# Side-chain swaps in an antibody against a PaaX-like protein

The target is the transcriptional repressor PaaX-like central Cas2-like domain-containing protein from the Parcubacteria group.

Target sequence: MLYRIDEIQLKKPTIWDKKWRLIMFDIPHNKKASRDALRAKLRQLDFYPLQKSVFVTPYPCEDEIDFIGSVFGVRSHILILSLPTFSEDGTWQNYFNLKKL

Starting antibody Fv, with heavy (HC) and light (LC) chains each numbered sequentially: VH: QVQLVQSGAEVRKPGASVKVSCKASGDSNNLTIISWVRQAPGQGLEWMGGIFLSYNKPNYAQAFQGRVTITANESTSTAYMELSSLRSEDTAIYYCARRSILEPGKVYWGAGTLVTVSS VL: DIQMTQSPSTLSASIGDRVTITCRASEGIDDDLAWYQQKPGKAPKLLIYKASKLQSGAPSRFSGSGSGTDFTLTISSLQPDDFATYYCQQEELRRPTFGGGTKLEIK

The two are predicted to dock like this:
């Protein structure tokens, strides 16, 4: 288990499916240590931080988030949402170097 | 342009429940959140909870957990807030507000719904 | 829930004054803070979002500053239309809680 959490990586397909994945969480204060660990892991995996509890990636991540959330005991507080690309998402695309693909 | 239309004023006795609606016309994106905010006479704004219209995923302020239920009907773009076990302190104007992560500077408010709780 | 502490609760000022209202969050919220103006009988009106961004159509005499836990709304030269109650709100998408409000009155 610990080896897999330290080794987990997102698959980064060479062809983007034109979808964003938002990771949103509402973790209660009595689980602050787990919340902070989740944030640190999402940053380590290069999720783009929109807010302290809202992150975005262009890559499929449901299995990885299921695993991470289970390891930290907070999976039930995490919502994964999908949304299509939109005209004002240039900052997100630049961060992930999608225009070069 | 987004417009929020709320249901009309309500009068209830203590111990009853009330359900207020908020229809968000002109909204077309998947990340629309309808928040419910109340304001008692002479008091400040108090966030009660909110819901993603497209995903029917509510969350609630700690102070209202267990008394408030927020639901949505995506096909009509309508959110509902039901407050149970009413007390006189629940007399307030209940506002809905629309936000979206895609449009952070565009926040729209309903005109408010007066709920009066009296014996 | 994040507690938002706003001060002062009431502020008396004259036309032309520089006015400052403060807001403190119980934990860090980066720049996710909005300022609202509310007049009696009306819904709140957004003035500032993301701590410092002026809402379209809001007068340029309004400005916001701060990040983390401490935030300030400034009115550079008070006008008659500015007498209202002001609220801060932390803008976390999931749990957007309000400060207690500041009533700005004519001195």
């Amino acid at each position: 288990m610990l080896y897999r959490i330290d080794e987990i990586q997102l698959k980064k397909p060479t062809i983007w499916d034109k979808k964003w994945r938002l990771i949103m969480f509402d973790i209660p204060h009595n689980k602050k240590a787990s919340r902070d660990a989740l944030r640190a892991k999402l940053r380590q995996l290069d999720f783009y931080p929109l807010q302290k509890s809202v992150f975005v990636t262009p890559y499929p991540c449901e299995d990885e988030i299921d695993f991470i959330g289970s390891v930290f005991g907070v999976r039930s507080h995490i919502l994964i949402l999908s949304l299509p690309t939109f005209s004002e998402d240039g900052t997100w695309q630049n961060y992930f170097n999608l225009k070069k693909l | 342009q987004v417009q929020l239309v709320q249901s009309g004023a309500e009068v209830r006795k203590p111990g009853a429940s009330v359900k207020v609606s908020c229809k968000a016309s002109g909204d077309s994106n998947n990340l629309t959140i309808i928040s419910w905010v109340r304001q008692a006479p002479g008091q400040g704004l108090e966030w009660m909870g909110g819901i993603f219209l497209s995903y029917n995923k509510p969350n609630y302020a700690q102070a209202f957990q267990g008394r408030v239920t927020i639901t949505a009907n995506e096909s009509t773009s309508t959110a509902y807030m039901e407050l149970s076990s009413l007390r006189s302190e629940d007399t307030a104007i209940y506002y809905c507000a629309r936000r979206s992560i895609l449009e952070p500077g565009k926040v729209y408010w309903g005109a408010g719904t007066l709920v009066t709780v009296s014996s | 829930d994040i507690q938002m502490t706003q001060s002062p609760s009431t502020l008396s000022a004259s036309i032309g004054d520089r006015v400052t209202i403060t807001c403190r969050a119980s934990e860090g919220i980066d720049d996710d803070l909005a300022w609202y103006q509310q007049k009696p009988g009306k819904a709140p009106k957004l003035l500032i979002y993301k701590a410092s961004k002026l809402q379209s159509g809001a007068p340029s005499r309004f400005s916001g500053s701060g990040s983390g836990t401490d935030f300030t709304l400034t009115i550079s030269s008070l006008q008659p239309d500015d007498f209202a109650t002001y609220y801060c709100q932390q803008e976390e998408l999931r749990r957007p809680t309000f400060g207690g409000g500041t009533k700005l009155e004519i001195k």

All structures and binding changes here are computed predictions, not measurements.

## HC Phe30, LC His32 and LC Ser91

What happens with phenylalanine in place of HC Asn30, histidine in place of LC Asp32 and serine in place of LC Glu91?

The modelled interface deteriorates. The phenylalanine reaches target Phe86 and the histidine stays against target Gln51, but position 91 loses its backbone hydrogen bond to that glutamine, which may outweigh the added packing.

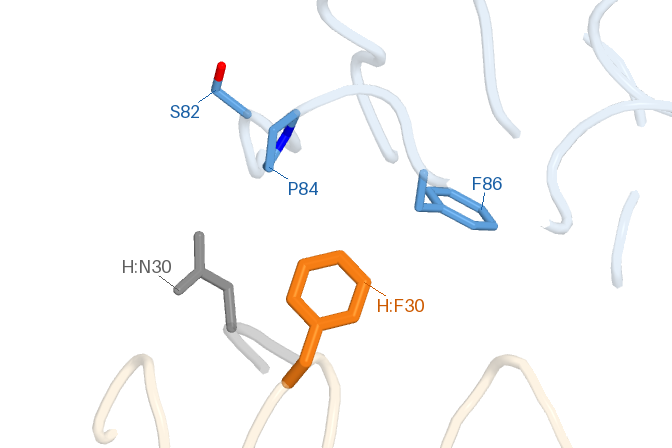
Phenylalanine (orange) in place of HC Asn30 (gray), with target Ser82, Pro84 and Phe86 (blue). Only one of the repeated predictions is pictured each time, with dashes for its possible hydrogen bonds; the text goes by what most predictions agree on, which may be fewer bonds.

## HC Phe102, LC Gly30 and LC Asn32

What about phenylalanine in place of HC Leu102, glycine in place of LC Asp30 and asparagine in place of LC Asp32?

These swaps are expected to reduce affinity. HC position 102 keeps target Phe86 but loses Leu83, and LC Asn32 only grazes target Gln51. A new salt bridge from LC Glu27 to target Lys52 apparently cannot compensate.

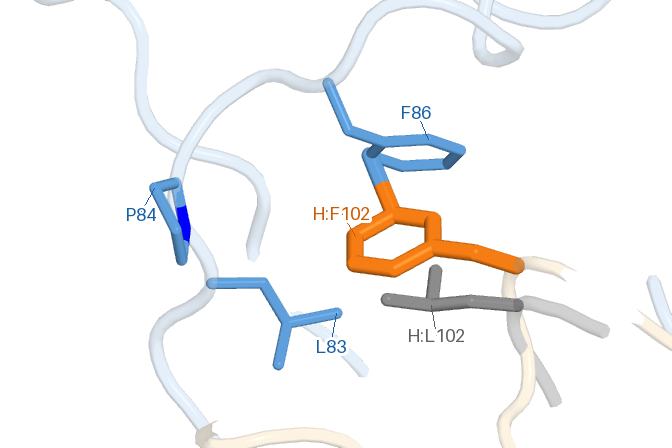
Phenylalanine in place of HC Leu102, with target Leu83, Pro84 and Phe86.

## LC Trp29, Phe50 and Tyr95

How does the design fare with tryptophan in place of LC Ile29, phenylalanine in place of LC Lys50 and tyrosine in place of LC Arg95?

It is less likely to bind, by the model. The three rings make only glancing contact, and the arginine's salt bridge to target Asp26 disappears. The antibody shifts, losing contacts with target Gln51 and bringing LC Glu92 near target Asp26, where like charges probably repel.

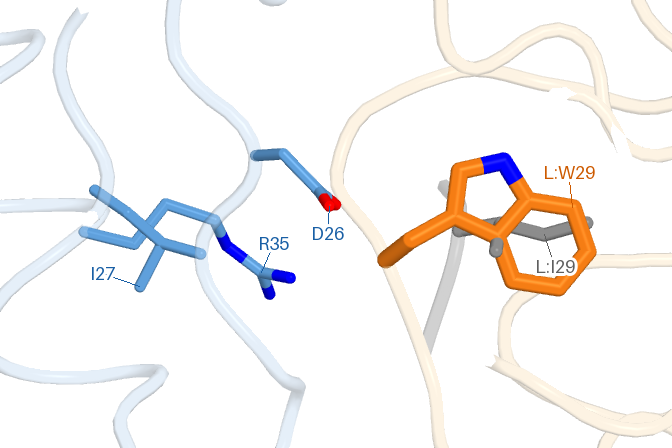
Tryptophan in place of LC Ile29, with target Asp26, Ile27 and Arg35, the old binder overlaid on the new pose.

## HC Leu52 and LC Glu30

What comes of leucine in place of HC Phe52 and glutamate in place of LC Asp30?

Predicted binding is about the same, so the starting sequence remains the working design. Either acid just brushes target Lys52. Leucine loosens the packing on target Met24, Leu79 and Leu81, and the contacts do not explain why this is tolerated.

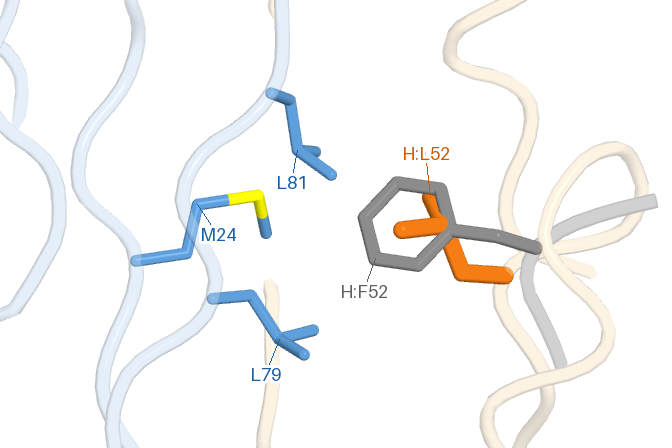
Leucine in place of HC Phe52, with target Met24, Leu79 and Leu81.

## HC Ile31, HC Gln103 and LC Asp91

What follows from isoleucine in place of HC Leu31, glutamine in place of HC Glu103 and aspartate in place of LC Glu91?

Expected affinity holds level, and none is kept. Isoleucine trades target Leu22 for Leu81 while retaining Leu83, though HC Phe52 loses target Leu81. The glutamine scarcely reaches target Glu88, and the aspartate preserves the backbone bond to target Gln51.

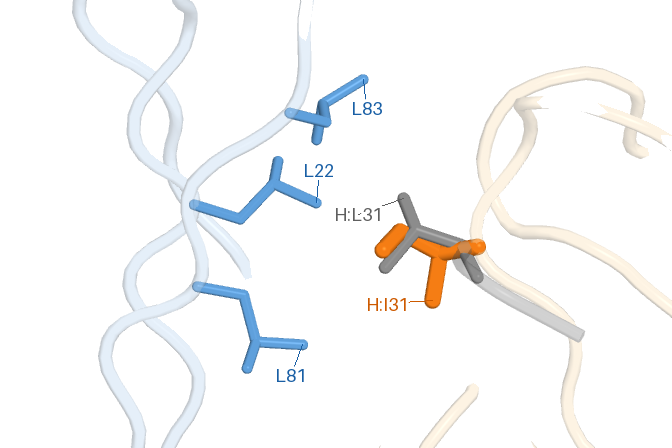
Isoleucine in place of HC Leu31, with target Leu22, Leu81 and Leu83.

## HC Ser30, Glu31 and Trp102

And with serine in place of HC Asn30, glutamate in place of HC Leu31 and tryptophan in place of HC Leu102?

This step is predicted to impair binding severely, leaving no reliable pose to inspect. The two leucines had covered target Leu22, Leu83 and Phe86. A charge or an oversized ring on that hydrophobic surface could be responsible.

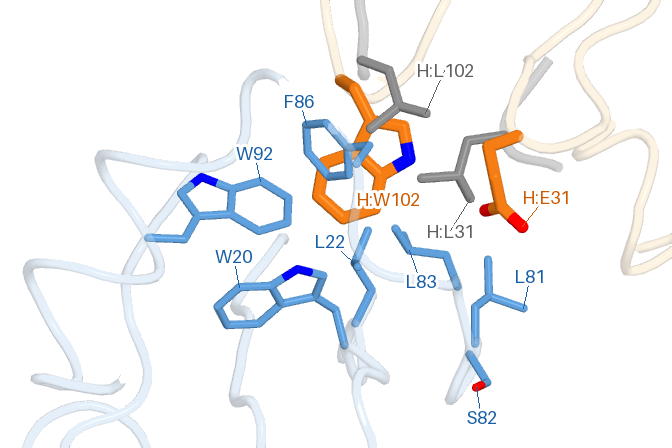
Tryptophan in place of HC Leu102 and glutamate in place of HC Leu31, overlaid on the earlier pose near target Leu22, Leu83 and Phe86.

## HC Arg52

What does arginine in place of HC Phe52 do?

The design is far less likely to bind, by the model, and cannot be placed with confidence. Since leucine was tolerated here, target Met24, Leu79 and Leu81 probably need a nonpolar partner more than a ring. Burying a charge among them would be costly.

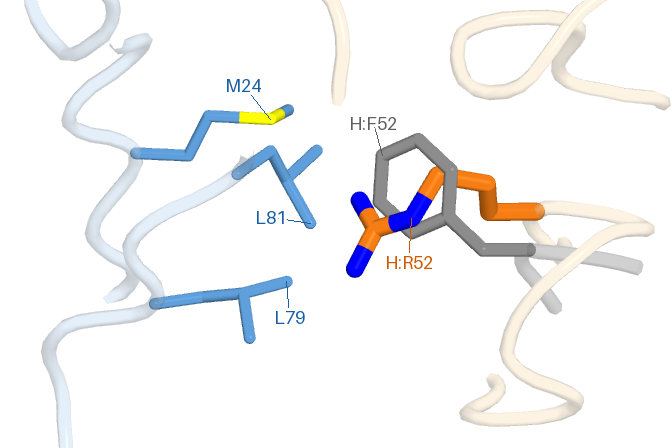
Arginine in place of HC Phe52, with target Met24, Leu79 and Leu81.

## LC Val93

How does valine in place of LC Leu93 compare?

Predicted affinity is essentially unchanged, and leucine stays. Valine rests against target Gln51, whereas leucine bonded to it through the backbone and lay against target Met24. LC Asp32 also loses that glutamine, perhaps offset by a salt bridge from LC Glu27 to target Lys52.

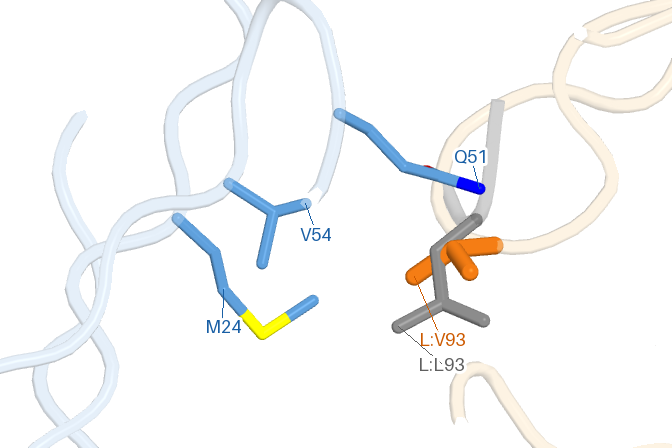
Valine in place of LC Leu93, with target Met24, Gln51 and Val54.

## LC Phe94

What is the effect of phenylalanine in place of LC Arg94?

It is expected to enhance affinity, and it enters the working design. Arginine lay against target Met24 alone, while the ring spans Met24, Phe25 and Asp26, suggesting that a flat, nonpolar face fits better. LC Glu27 and Asp30 gain salt bridges to target Lys52 and Arg43 respectively, although HC Lys57 and Ile101 leave target Leu79 and Leu50.

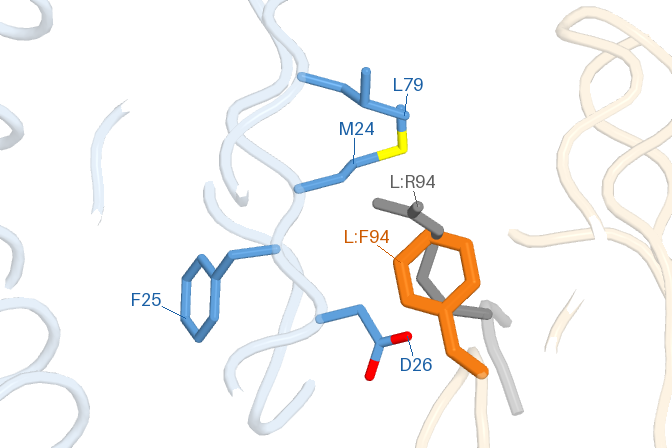
Phenylalanine in place of LC Arg94, with target Met24, Phe25, Asp26 and Leu79.

## HC Phe102 and LC Leu27

What happens with phenylalanine in place of HC Leu102 and leucine in place of LC Glu27?

The modelled interface deteriorates sharply. HC Leu102 now sits against target Trp92, and the ring adds target Leu83 and Phe86. But LC position 27 loses its packing on target Lys32 and its salt bridges to Arg35 and Lys52. Removing that acid is a likely cause, though the swaps are not tested separately.

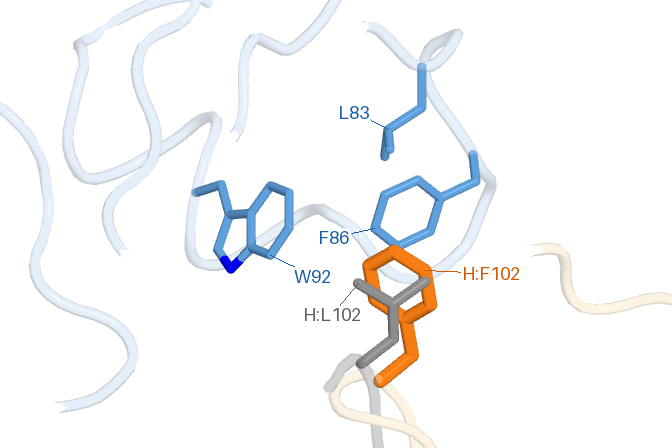
Phenylalanine in place of HC Leu102, with target Leu83, Phe86 and Trp92.

## HC Phe55 and Asn57

What about phenylalanine in place of HC Tyr55 and asparagine in place of HC Lys57?

The pair is predicted to impair binding. The ring keeps target Leu79 and Leu81 and adds Met24, while position 57 remains marginal. The cost may be indirect: HC Phe52 loses target Leu81, and LC Glu27 loses target Lys32.

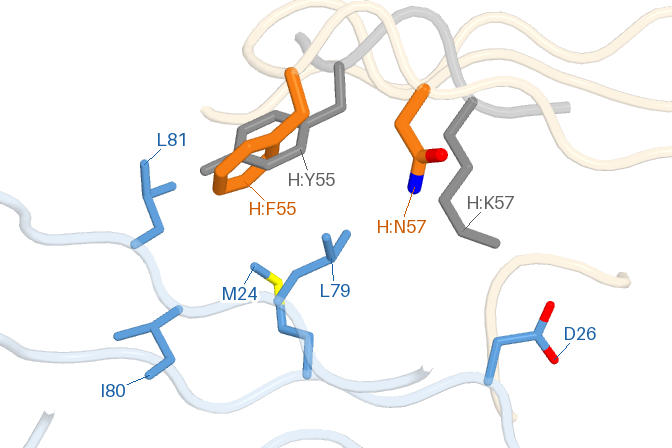
Phenylalanine in place of HC Tyr55 and asparagine in place of HC Lys57, with target Met24, Asp26, Leu79 and Leu81.

## HC Arg55, HC Val101 and LC Asp91

What comes of arginine in place of HC Tyr55, valine in place of HC Ile101 and aspartate in place of LC Glu91?

The modelled interface improves, and all three are carried forward. The contacts offer no clear reason. Arginine keeps target Leu79 but not Leu81, valine meets target Met24 as isoleucine did, and the aspartate only skims target Gln51, without the earlier backbone bond.

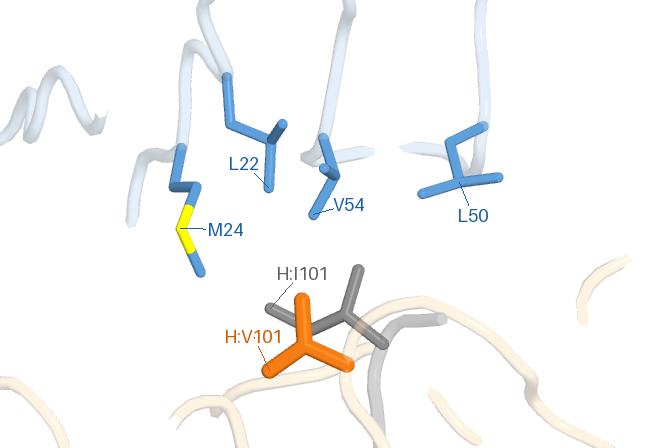
Valine in place of HC Ile101, with target Leu22, Met24, Leu50 and Val54.

## HC Val54

What does valine in place of HC Ser54 do?

Expected affinity hardly moves, so serine stays. Valine settles against target Leu81, which serine only grazed, but this extra hydrophobic contact brings no evident benefit.

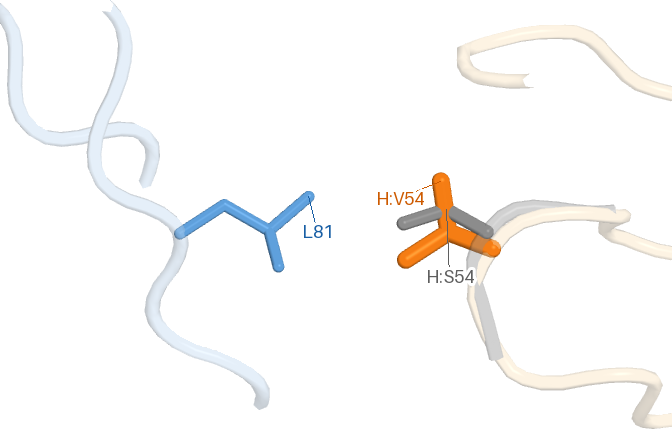
Valine in place of HC Ser54, with target Leu81.

## HC Leu52, HC Tyr57 and LC Glu30

How do leucine in place of HC Phe52, tyrosine in place of HC Lys57 and glutamate in place of LC Asp30 combine?

The design is about as likely to bind, by the model, and is not adopted. Unlike the lysine, tyrosine reaches the target, hydrogen-bonding to Asp26 and lying against Leu79. Leucine loosens the hold on target Met24, Leu79 and Leu81. Glutamate keeps the bridge to target Arg43, loses Arg39 and meets Lys52. Gains and losses may cancel.

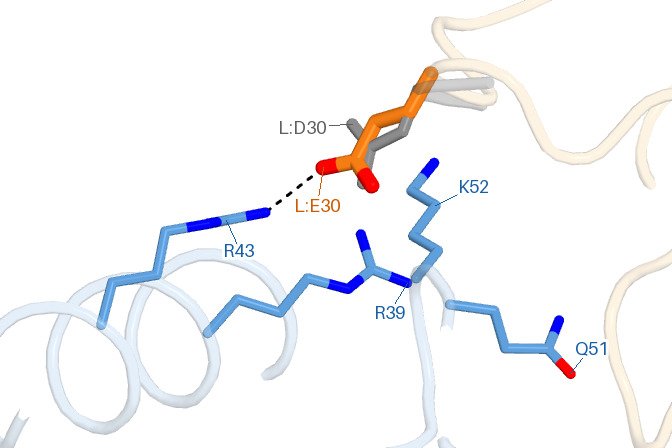
Glutamate in place of LC Asp30, with target Arg39, Arg43, Gln51 and Lys52.

## HC Tyr57 and Ala58

What follows from tyrosine in place of HC Lys57 and alanine in place of HC Pro58?

This step is predicted to improve binding, and both swaps join the working design. Tyrosine again hydrogen-bonds to target Asp26, now with HC Phe52 intact. LC Arg95 regains its salt bridge to that aspartate, while LC Asp30 loses target Arg39. Position 58 touches the target in neither form, so any contribution may come through loop shape.

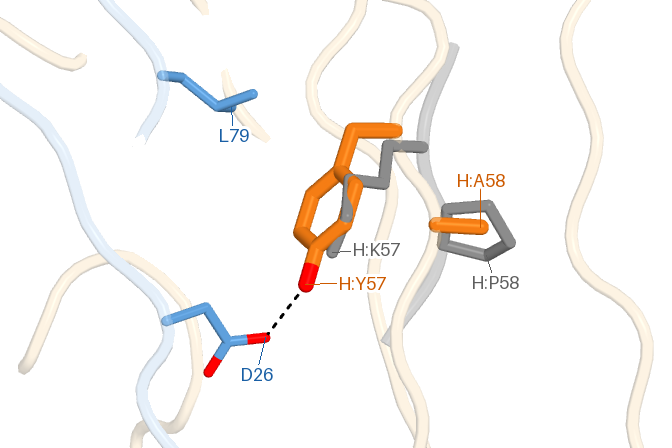
Tyrosine in place of HC Lys57 and alanine in place of HC Pro58, with target Asp26 and Leu79.

## HC Phe54, Thr99 and Tyr101

What happens with phenylalanine in place of HC Ser54, threonine in place of HC Arg99 and tyrosine in place of HC Val101?

These swaps are expected to reduce affinity greatly. Phenylalanine gains packing on target Leu81, threonine loses a faint contact with target Gln51, and tyrosine exchanges target Met24 for Leu22, Leu50 and Val54. The added bulk may displace existing anchors, since HC Phe52 loses target Leu79 and HC Leu102 loses target Phe86.

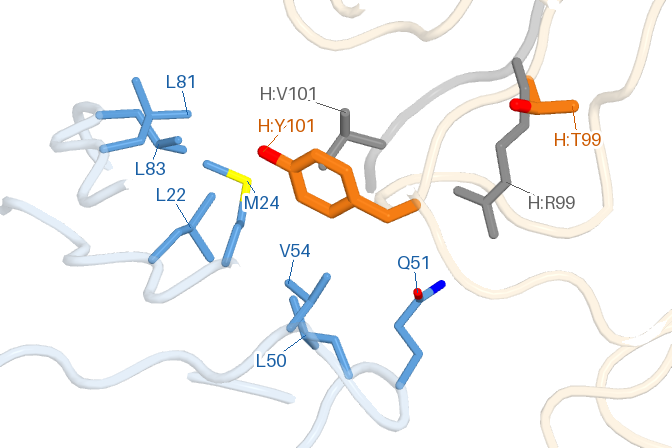
Tyrosine in place of HC Val101 and threonine in place of HC Arg99, with target Leu22, Met24, Leu50, Gln51 and Val54.

## What this target wants

The best design carries HC Arg55, Tyr57, Ala58 and Val101 with LC Asp91 and Phe94. Its interface is confidently modelled, and its predicted binding is far better than at the start.

Its sequence: VH: QVQLVQSGAEVRKPGASVKVSCKASGDSNNLTIISWVRQAPGQGLEWMGGIFLSRNYANYAQAFQGRVTITANESTSTAYMELSSLRSEDTAIYYCARRSVLEPGKVYWGAGTLVTVSS VL: DIQMTQSPSTLSASIGDRVTITCRASEGIDDDLAWYQQKPGKAPKLLIYKASKLQSGAPSRFSGSGSGTDFTLTISSLQPDDFATYYCQQDELFRPTFGGGTKLEIK

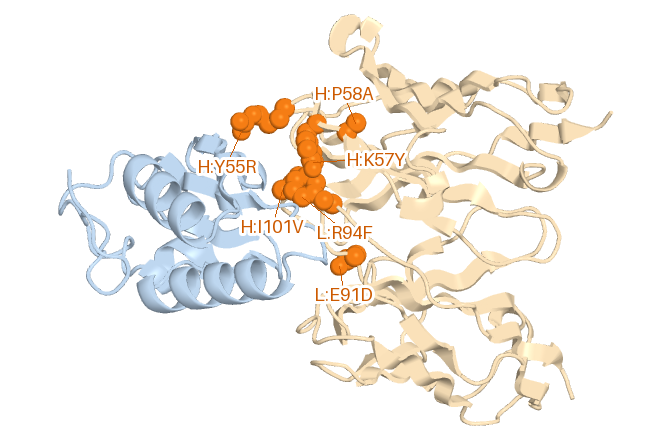
The final complex, with the target pale blue, the binder pale orange and changed side chains as orange spheres.

The predictions favor nonpolar side chains on the target's hydrophobic surface: HC Leu31 at target Leu83, HC Phe52 at target Met24, Leu79 and Leu81, HC Val101 at target Met24, and HC Leu102 at target Phe86 and Trp92. An aromatic ring at LC position 94 is the only gain traced to a single swap.

Around that core, they favor matched polar partners. Acidic LC Glu27 faces target Arg35 and Lys52, while HC Tyr57, HC Asn59 and LC Arg95 bond to target Asp26. LC Asp91 and Leu93 hold target Gln51 through backbone hydrogen bonds.

They argue against a positive charge at HC position 52. Less certainly, because the swaps came in groups, they disfavor an acid at HC position 31, large rings at HC positions 101 and 102, and removing the charges of LC Glu27 or Arg95.